The target is a response regulator transcription factor from Pseudomonadota, and the sequence used here may be just one domain of it.

Target sequence: MQPTLQAAPSAPAHSAAEGLLSQRERQVLRLLANGMSNKELSRKLFISENTVESHLRRINGKLGAKNRTQAVTRAREWGLV

Starting minibinder, 75 residues: SSEQRERNRRRTLRYAKELMGGDLRGAIALMRDVIRETEATLAGLPENDEDRRLVRDDIAVAREVLRDLEAELAA

Predicted structure:
Amino acid sequence: MQPTLQAAPSAPAHSAAEGLLSQRERQVLRLLANGMSNKELSRKLFISENTVESHLRRINGKLGAKNRTQAVTRAREWGLV
Amino acid sequence: SSEQRERNRRRTLRYAKELMGGDLRGAIALMRDVIRETEATLAGLPENDEDRRLVRDDIAVAREVLRDLEAELAA
């Protein structure tokens, strides 16, 4: 467990953060950052909205985000998008 | 859920054709790529991940759309 006192605002190294997410998760995150809704993601990627939600849950978990807005904010701060 | 799958299939078929401007061969190629990418998603999930069913259903829908497009091209 890392101490929270050292939780600097600096993002992890860009390559390390990219390795955290799968290729599909990175694709979804970029589209989220462009403002796409779950329905739009579903259409763009030709997958169900349920599968979009599954990707969002995994992305949130990997980024330590509580929701899609926080995930996008963190992604921008970390240089993932 | 059965109704949602059917709605998703119809929407997917329509959108693939619209994106390709009615080019059936283009829509077929597109759906083959979609299947490949979605199968890669499945392969990347842990074997006991409950979300594998969602991804398998997406693959099944994409394969149904591909079959419909191929039949339409052959008609």
């Amino acid at each position: 467990m890392q101490p929270t006192l050292q939780a600097a605002p600096s993002a992890p190294a860009h390559s390390a953060a990219e390795g955290l997410l799968s290729q599909r998760e990175r694709q979804v995150l970029r589209l989220l950052a462009n403002g796409m809704s779950n329905k739009e993601l579903s259409r763009k990627l030709f997958i169900s909205e349920n599968t979009v939600e599954s990707h969002l849950r995994r992305i949130n978990g990997k980024l330590g985000a509580k929701n899609r807005t926080q995930a996008v904010t963190r992604a921008r701060e970390w240089g993932l998008v | 859920s059965s109704e949602q799958r059917e709605r998703n299939r119809r929407r997917t078929l329509r959108y693939a054709k619209e994106l390709m401007g009615g080019d059936l061969r283009g829509a077929i190629a597109l759906m083959r790529d979609v299947i490949r990418e979605t199968e890669a998603t499945l392969a990347g999930l842990p074997e006991n991940d409950e979300d594998r069913r969602l991804v398998r259903d997406d693959i099944a829908v994409a394969r149904e759309v591909l079959r419909d497009l191929e039949a339409e091209l052959a008609a």

The site combines a loop, carrying target F46, I47 and S48, with helical surfaces that present polar side chains and several arginines. All structures and binding outcomes described here are computed, with no affinity measurement to back them. Each variant is built on and compared with the reference, the best design so far, which at first is the starting minibinder.

The first substitution, M31->F, replaces a methionine in binder helix 2 that rests against target F46. It is predicted to be neutral, and the reference stays. The phenylalanine meets the same target ring, suggesting that either hydrophobic side chain serves here.

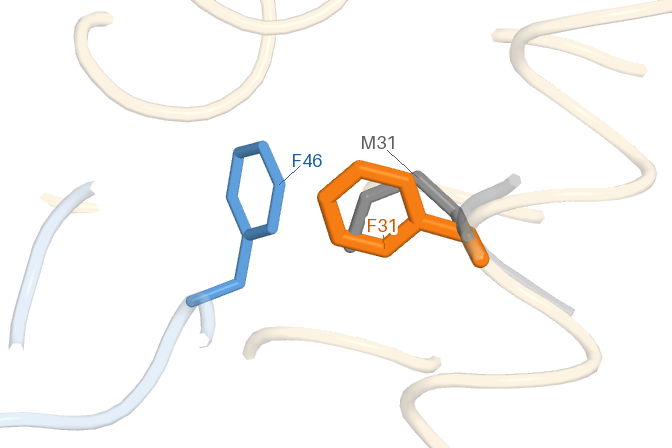
M31->F beside target F46, with the old side chain gray, the new one orange and target residues blue. Throughout, dashed lines are the polar contacts of just the one model drawn; the text counts only contacts that most of the models share.

In binder helix 3, L54->V shortens a leucine that lies against target N50. Predicted binding is weaker, so leucine is kept. Valine still touches N50, and binder T41 gains contact with target H55, so the contacts alone do not explain the loss. Valine's shorter reach or lower helix propensity may contribute.

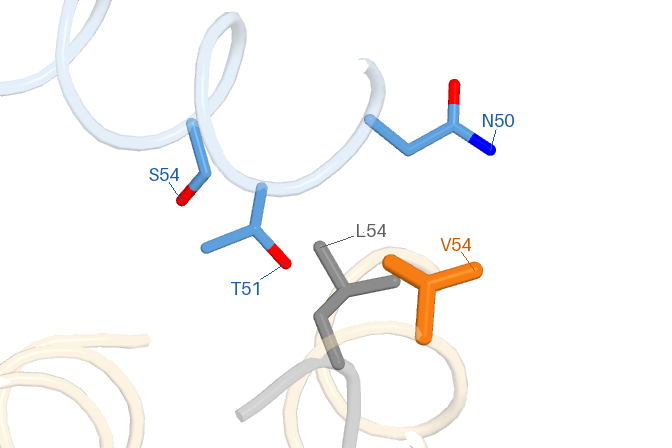
L54->V with target N50, T51 and S54.

D51->N alters a helix 3 aspartate that hydrogen-bonds to target S54 and forms salt bridges with target R57 and R58. The substitution is predicted to be strongly deleterious and is dropped. The variant cannot be placed reliably on the target. Since asparagine is about the same size as aspartate, the missing negative charge is the likely cause.

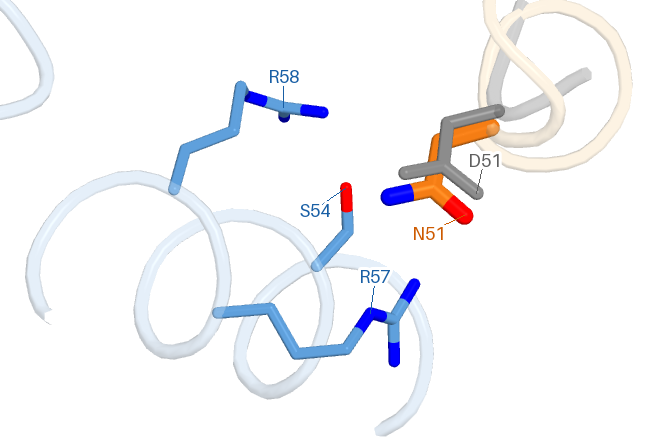
D51->N laid onto the reference pose, with target S54, R57 and R58.

On binder helix 1, Y15->D replaces a tyrosine that leans on target R43 and F46. The modelled interface improves, and this variant becomes the reference. D15 forms a salt bridge with R43 while still touching F46. Pairing with the arginine's charge probably offers more than the aromatic ring does, even though binder R14 now brings a positive charge close to it.

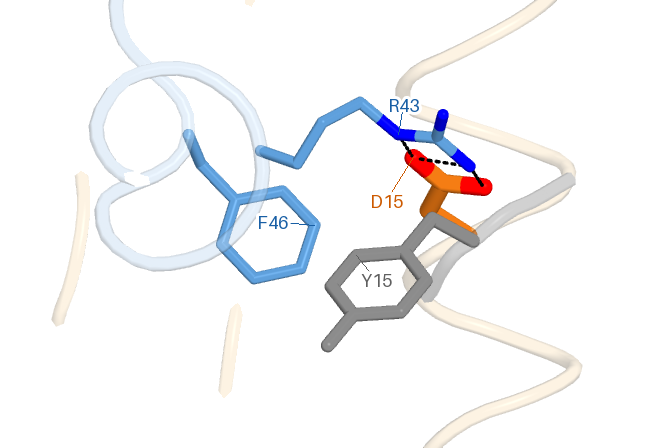
Y15->D with target R43 and F46.

The next variant combines L19->Y in helix 1 with L45->V in a binder loop. These leucines contact target F46 and R58, respectively. Predicted binding is much weaker, and neither substitution is kept. Y19 still meets F46, but V45 hardly reaches R58. Binder T12 also loses contact with F46, while binder T41 gains one with target H55. Poorer packing at either end could be responsible, and the two effects cannot be separated.

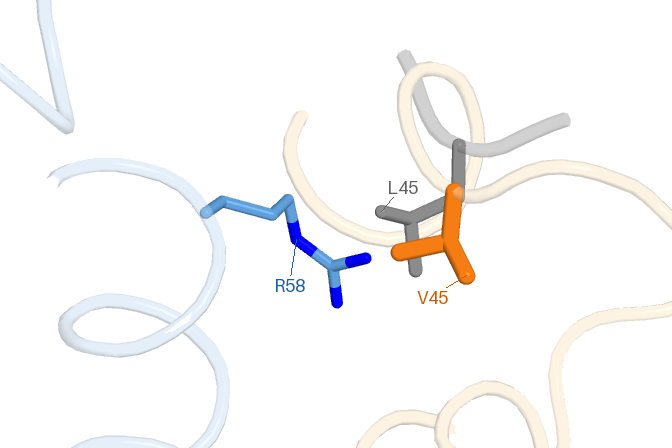
Binder L45->V beside target R58.

T38->H and T41->D together change two helix 2 threonines. The first only grazes target R24 and I47, and the second target R24 and H55. The pair is predicted to be beneficial and joins D15 in the reference. H38 hydrogen-bonds to target R24 and the backbone of target F46, while D41 forms a salt bridge with R24 and a hydrogen bond with H55. Binder E37 also pairs with R24. This polar network seems to outweigh the loss of binder L19's contact with F46 and some of binder D58's contacts with target S48, though neither substitution can be credited alone.

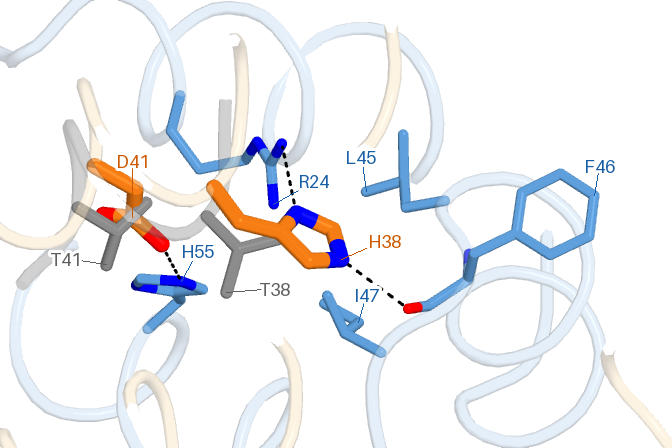
T38->H and T41->D with target R24, L45, F46, I47 and H55.

R11->D reverses the charge of a helix 1 arginine that sits against the similarly positive target R43. Predicted binding is essentially unchanged, so R11 remains. D11 makes no lasting contact with the target. Any relief from repulsion may be offset by the lost packing.

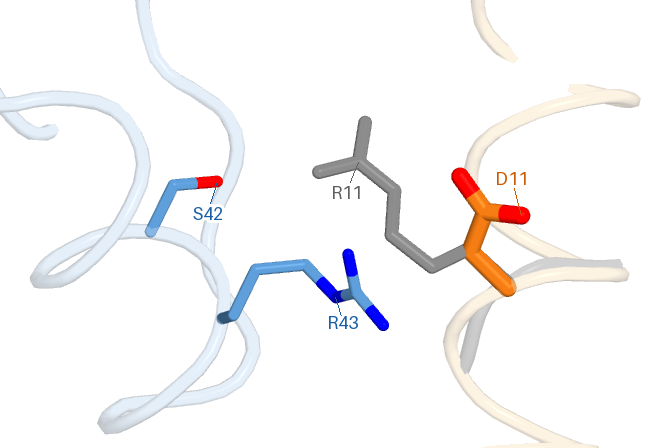
R11->D near target S42 and R43.

In the binder loop, D49->L replaces an aspartate that forms a salt bridge with target R58. The modelled interface holds steady, and the reference is retained. L49 finds no stable partner and binder H38 loses its hydrogen bond to target R24, while binder P46 settles against R58. This salt bridge appears dispensable, perhaps because the proline contact compensates.

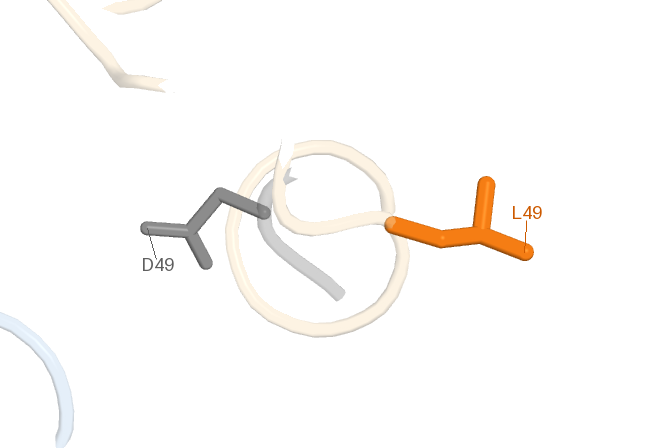
D49->L, with the reference binder laid onto the variant's pose.

H38->Y puts a larger ring in helix 2, where histidine hydrogen-bonds to target R24 and the F46 backbone. The modelled interface deteriorates sharply, so histidine stays. Tyrosine keeps the backbone bond and presses against target F46 and I47, and binder L19 and D58 regain contacts. However, the bond to R24 disappears, as does the one between binder D41 and target H55. The previous variant tolerates losing that R24 bond, so a likelier explanation is that the bulkier ring disturbs the neighbouring polar contacts.

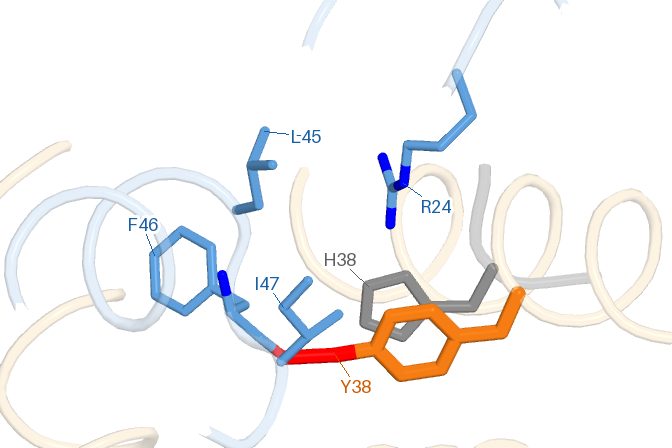
H38->Y among target R24, L45, F46 and I47.

D58->N changes a helix 3 aspartate that touches target I47 and hydrogen-bonds to target T51 and the S48 backbone. Predicted binding is far weaker, and the variant is set aside. Asparagine keeps all these contacts, so they do not account for the result. One possibility is that a charged carboxylate accepts stronger hydrogen bonds here than a neutral amide can.

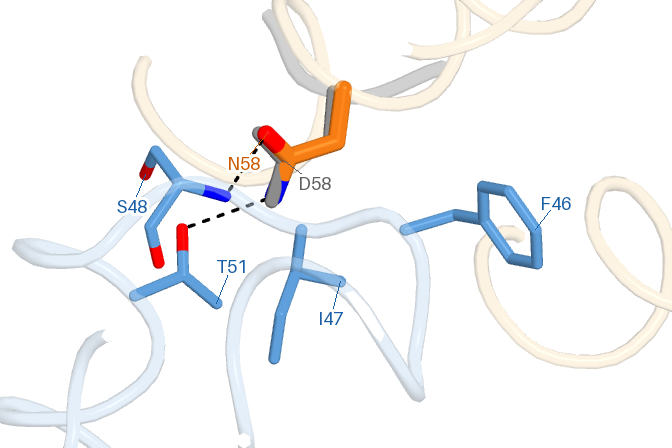
D58->N with target F46, I47, S48 and T51.

A16->E in helix 1 comes together with L54->F in helix 3. The alanine just brushes target F46, and the leucine contacts target N50. This combination is predicted to be deleterious and is not carried forward. E16 remains marginal to the interface, while F54 touches target N50 and T51. Binder H38 loses its bond to target R24, and the charge of binder R11 is no longer close to target R43. These shifts do not reveal which substitution is responsible.

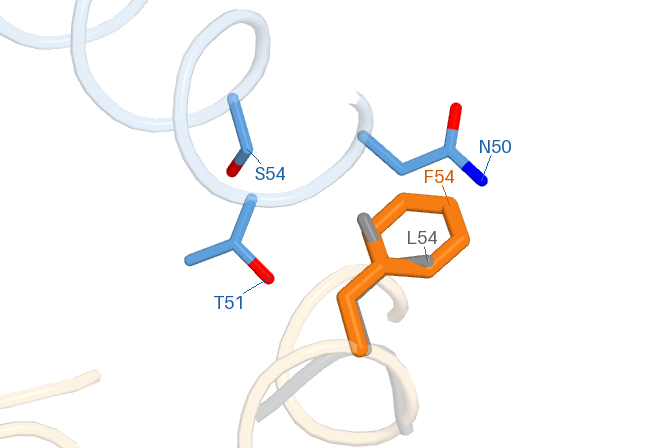
L54->F with target N50, T51 and S54.

E37->G removes a helix 2 side chain that forms a salt bridge with target R24. The predicted effect is neutral, leaving the reference as it is. The glycine backbone now hydrogen-bonds to R24, and binder H38 loses its own bond to that arginine. The glutamate may be expendable because binder D41 still supplies a countercharge.

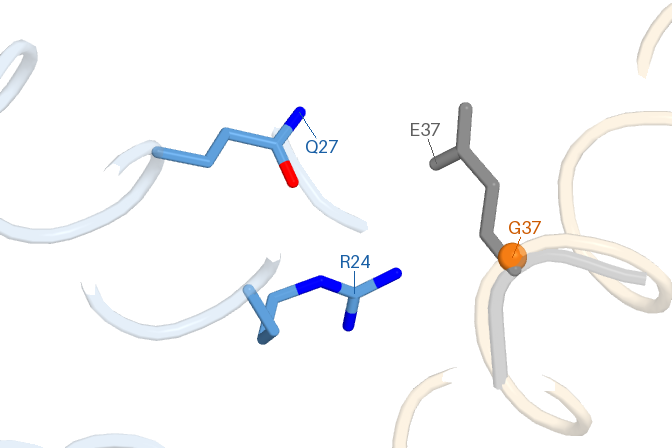
E37->G near target R24 and Q27.

Another variant pairs A16->L with D41->Q. The helix 1 alanine scarcely reaches target F46, whereas the helix 2 aspartate has a salt bridge to target R24 and a hydrogen bond to target H55. Predicted binding weakens greatly, and both substitutions are discarded. L16 now packs against F46, but Q41 merely rests on R24, with both polar interactions gone. Their loss is a plausible cause, although an effect of the leucine cannot be excluded.

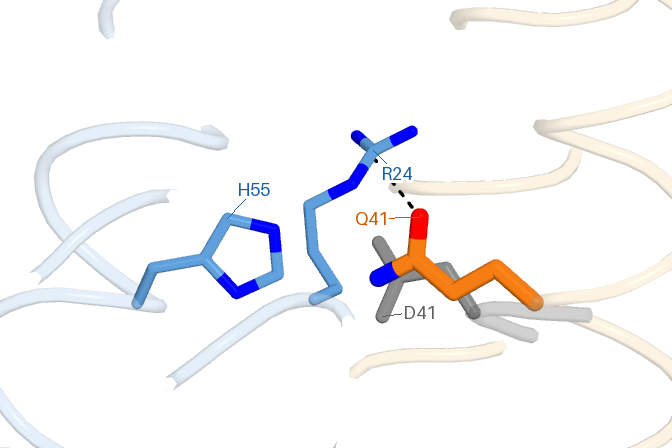
D41->Q with target R24 and H55.

V34->Y enlarges a helix 2 valine lying against target F46. Alongside it, D51->K reverses the charge of the helix 3 aspartate that engages target S54 and R57. Together they are predicted to be highly deleterious, and the reference stands. No dependable bound arrangement emerges. Lysine would probably be repelled by the nearby target arginines, which fits the result for D51->N, but crowding by the tyrosine may also contribute.

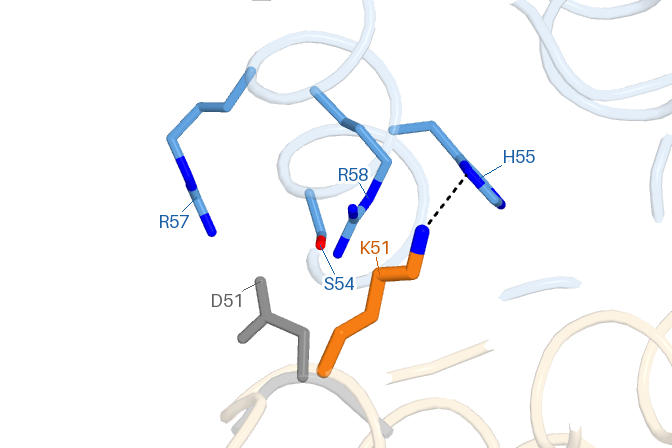
D51->K with target S54, H55, R57 and R58.

L54->Y returns to the helix 3 leucine that contacts target N50. Predicted binding stays about level, and leucine is retained. Tyrosine reaches both N50 and target T51. Binder D58 gains a hydrogen bond to target S48, while binder H38 loses its bond to target R24. The position apparently has room for a ring, hinting that A16->E contributes to the loss seen with L54->F, though tyrosine and phenylalanine need not behave alike.

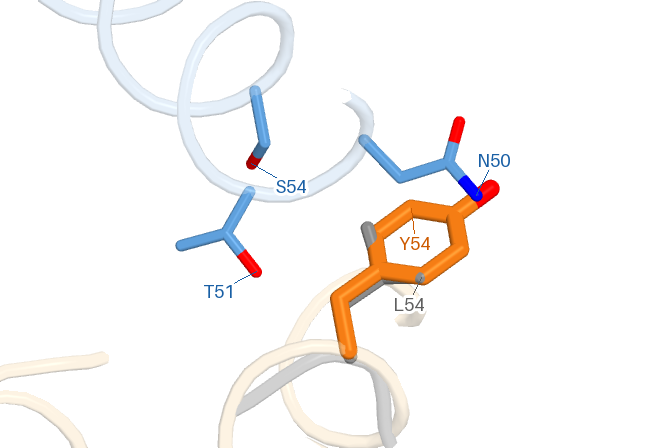
L54->Y with target N50, T51 and S54.

In the binder loop, L45->F replaces the leucine resting on target R58. This substitution is predicted to be neutral and is not adopted. Phenylalanine keeps that contact and adds one with target H55, so covering more surface here seems to bring little.

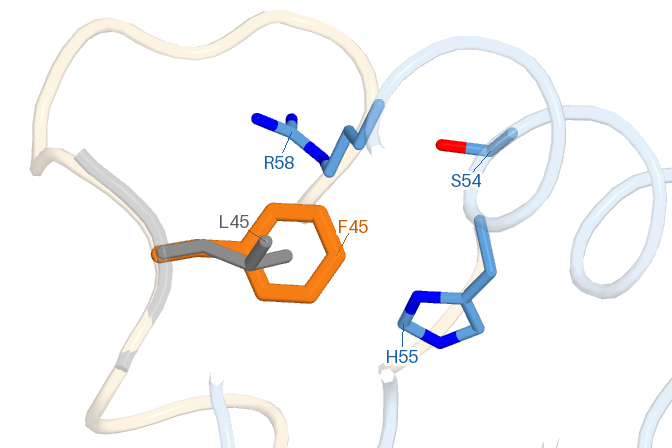
Binder L45->F with target S54, H55 and R58.

The best design overall carries Y15->D, T38->H and T41->D. Its predicted binding is much stronger than that of the starting minibinder, and its interface is modelled with confidence.

Final sequence: SSEQRERNRRRTLRDAKELMGGDLRGAIALMRDVIREHEADLAGLPENDEDRRLVRDDIAVAREVLRDLEAELAA

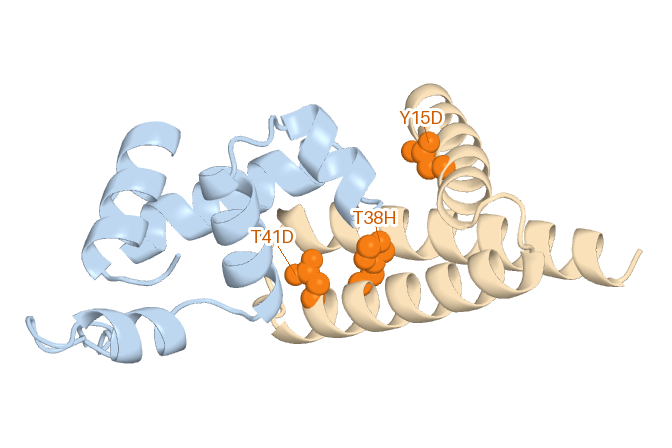
The whole final complex, with the target pale blue, the binder pale orange and the side chains changed by Y15->D, T38->H and T41->D as orange spheres.

For this target, the predictions favor well-placed carboxylates on the binder: D15 facing target R43, D51 facing target S54 and R57, and D58 facing target T51 and the S48 backbone. Single substitutions support each of these. They also favor binder H38 and D41 as a pair, linking target R24, H55 and the F46 backbone. Binder T12, D15, L30 and V34 surround the F46 ring, and leucines at binder positions 45 and 54 are sufficient for packing against target R58 and N50.

The changes to avoid are asparagine at binder position 51 or 58, tyrosine at 38 and valine at 54. Glutamine at 41 and lysine at 51 also look unfavorable, though each appears only alongside another substitution. Salt bridges differ in value, since those from binder E37 and D49 can each be lost at little predicted cost. Larger aromatic side chains at binder positions 31, 45 and 54 bring no predicted gain, so the models favor matching the site's charges and hydrogen bonds over adding bulk.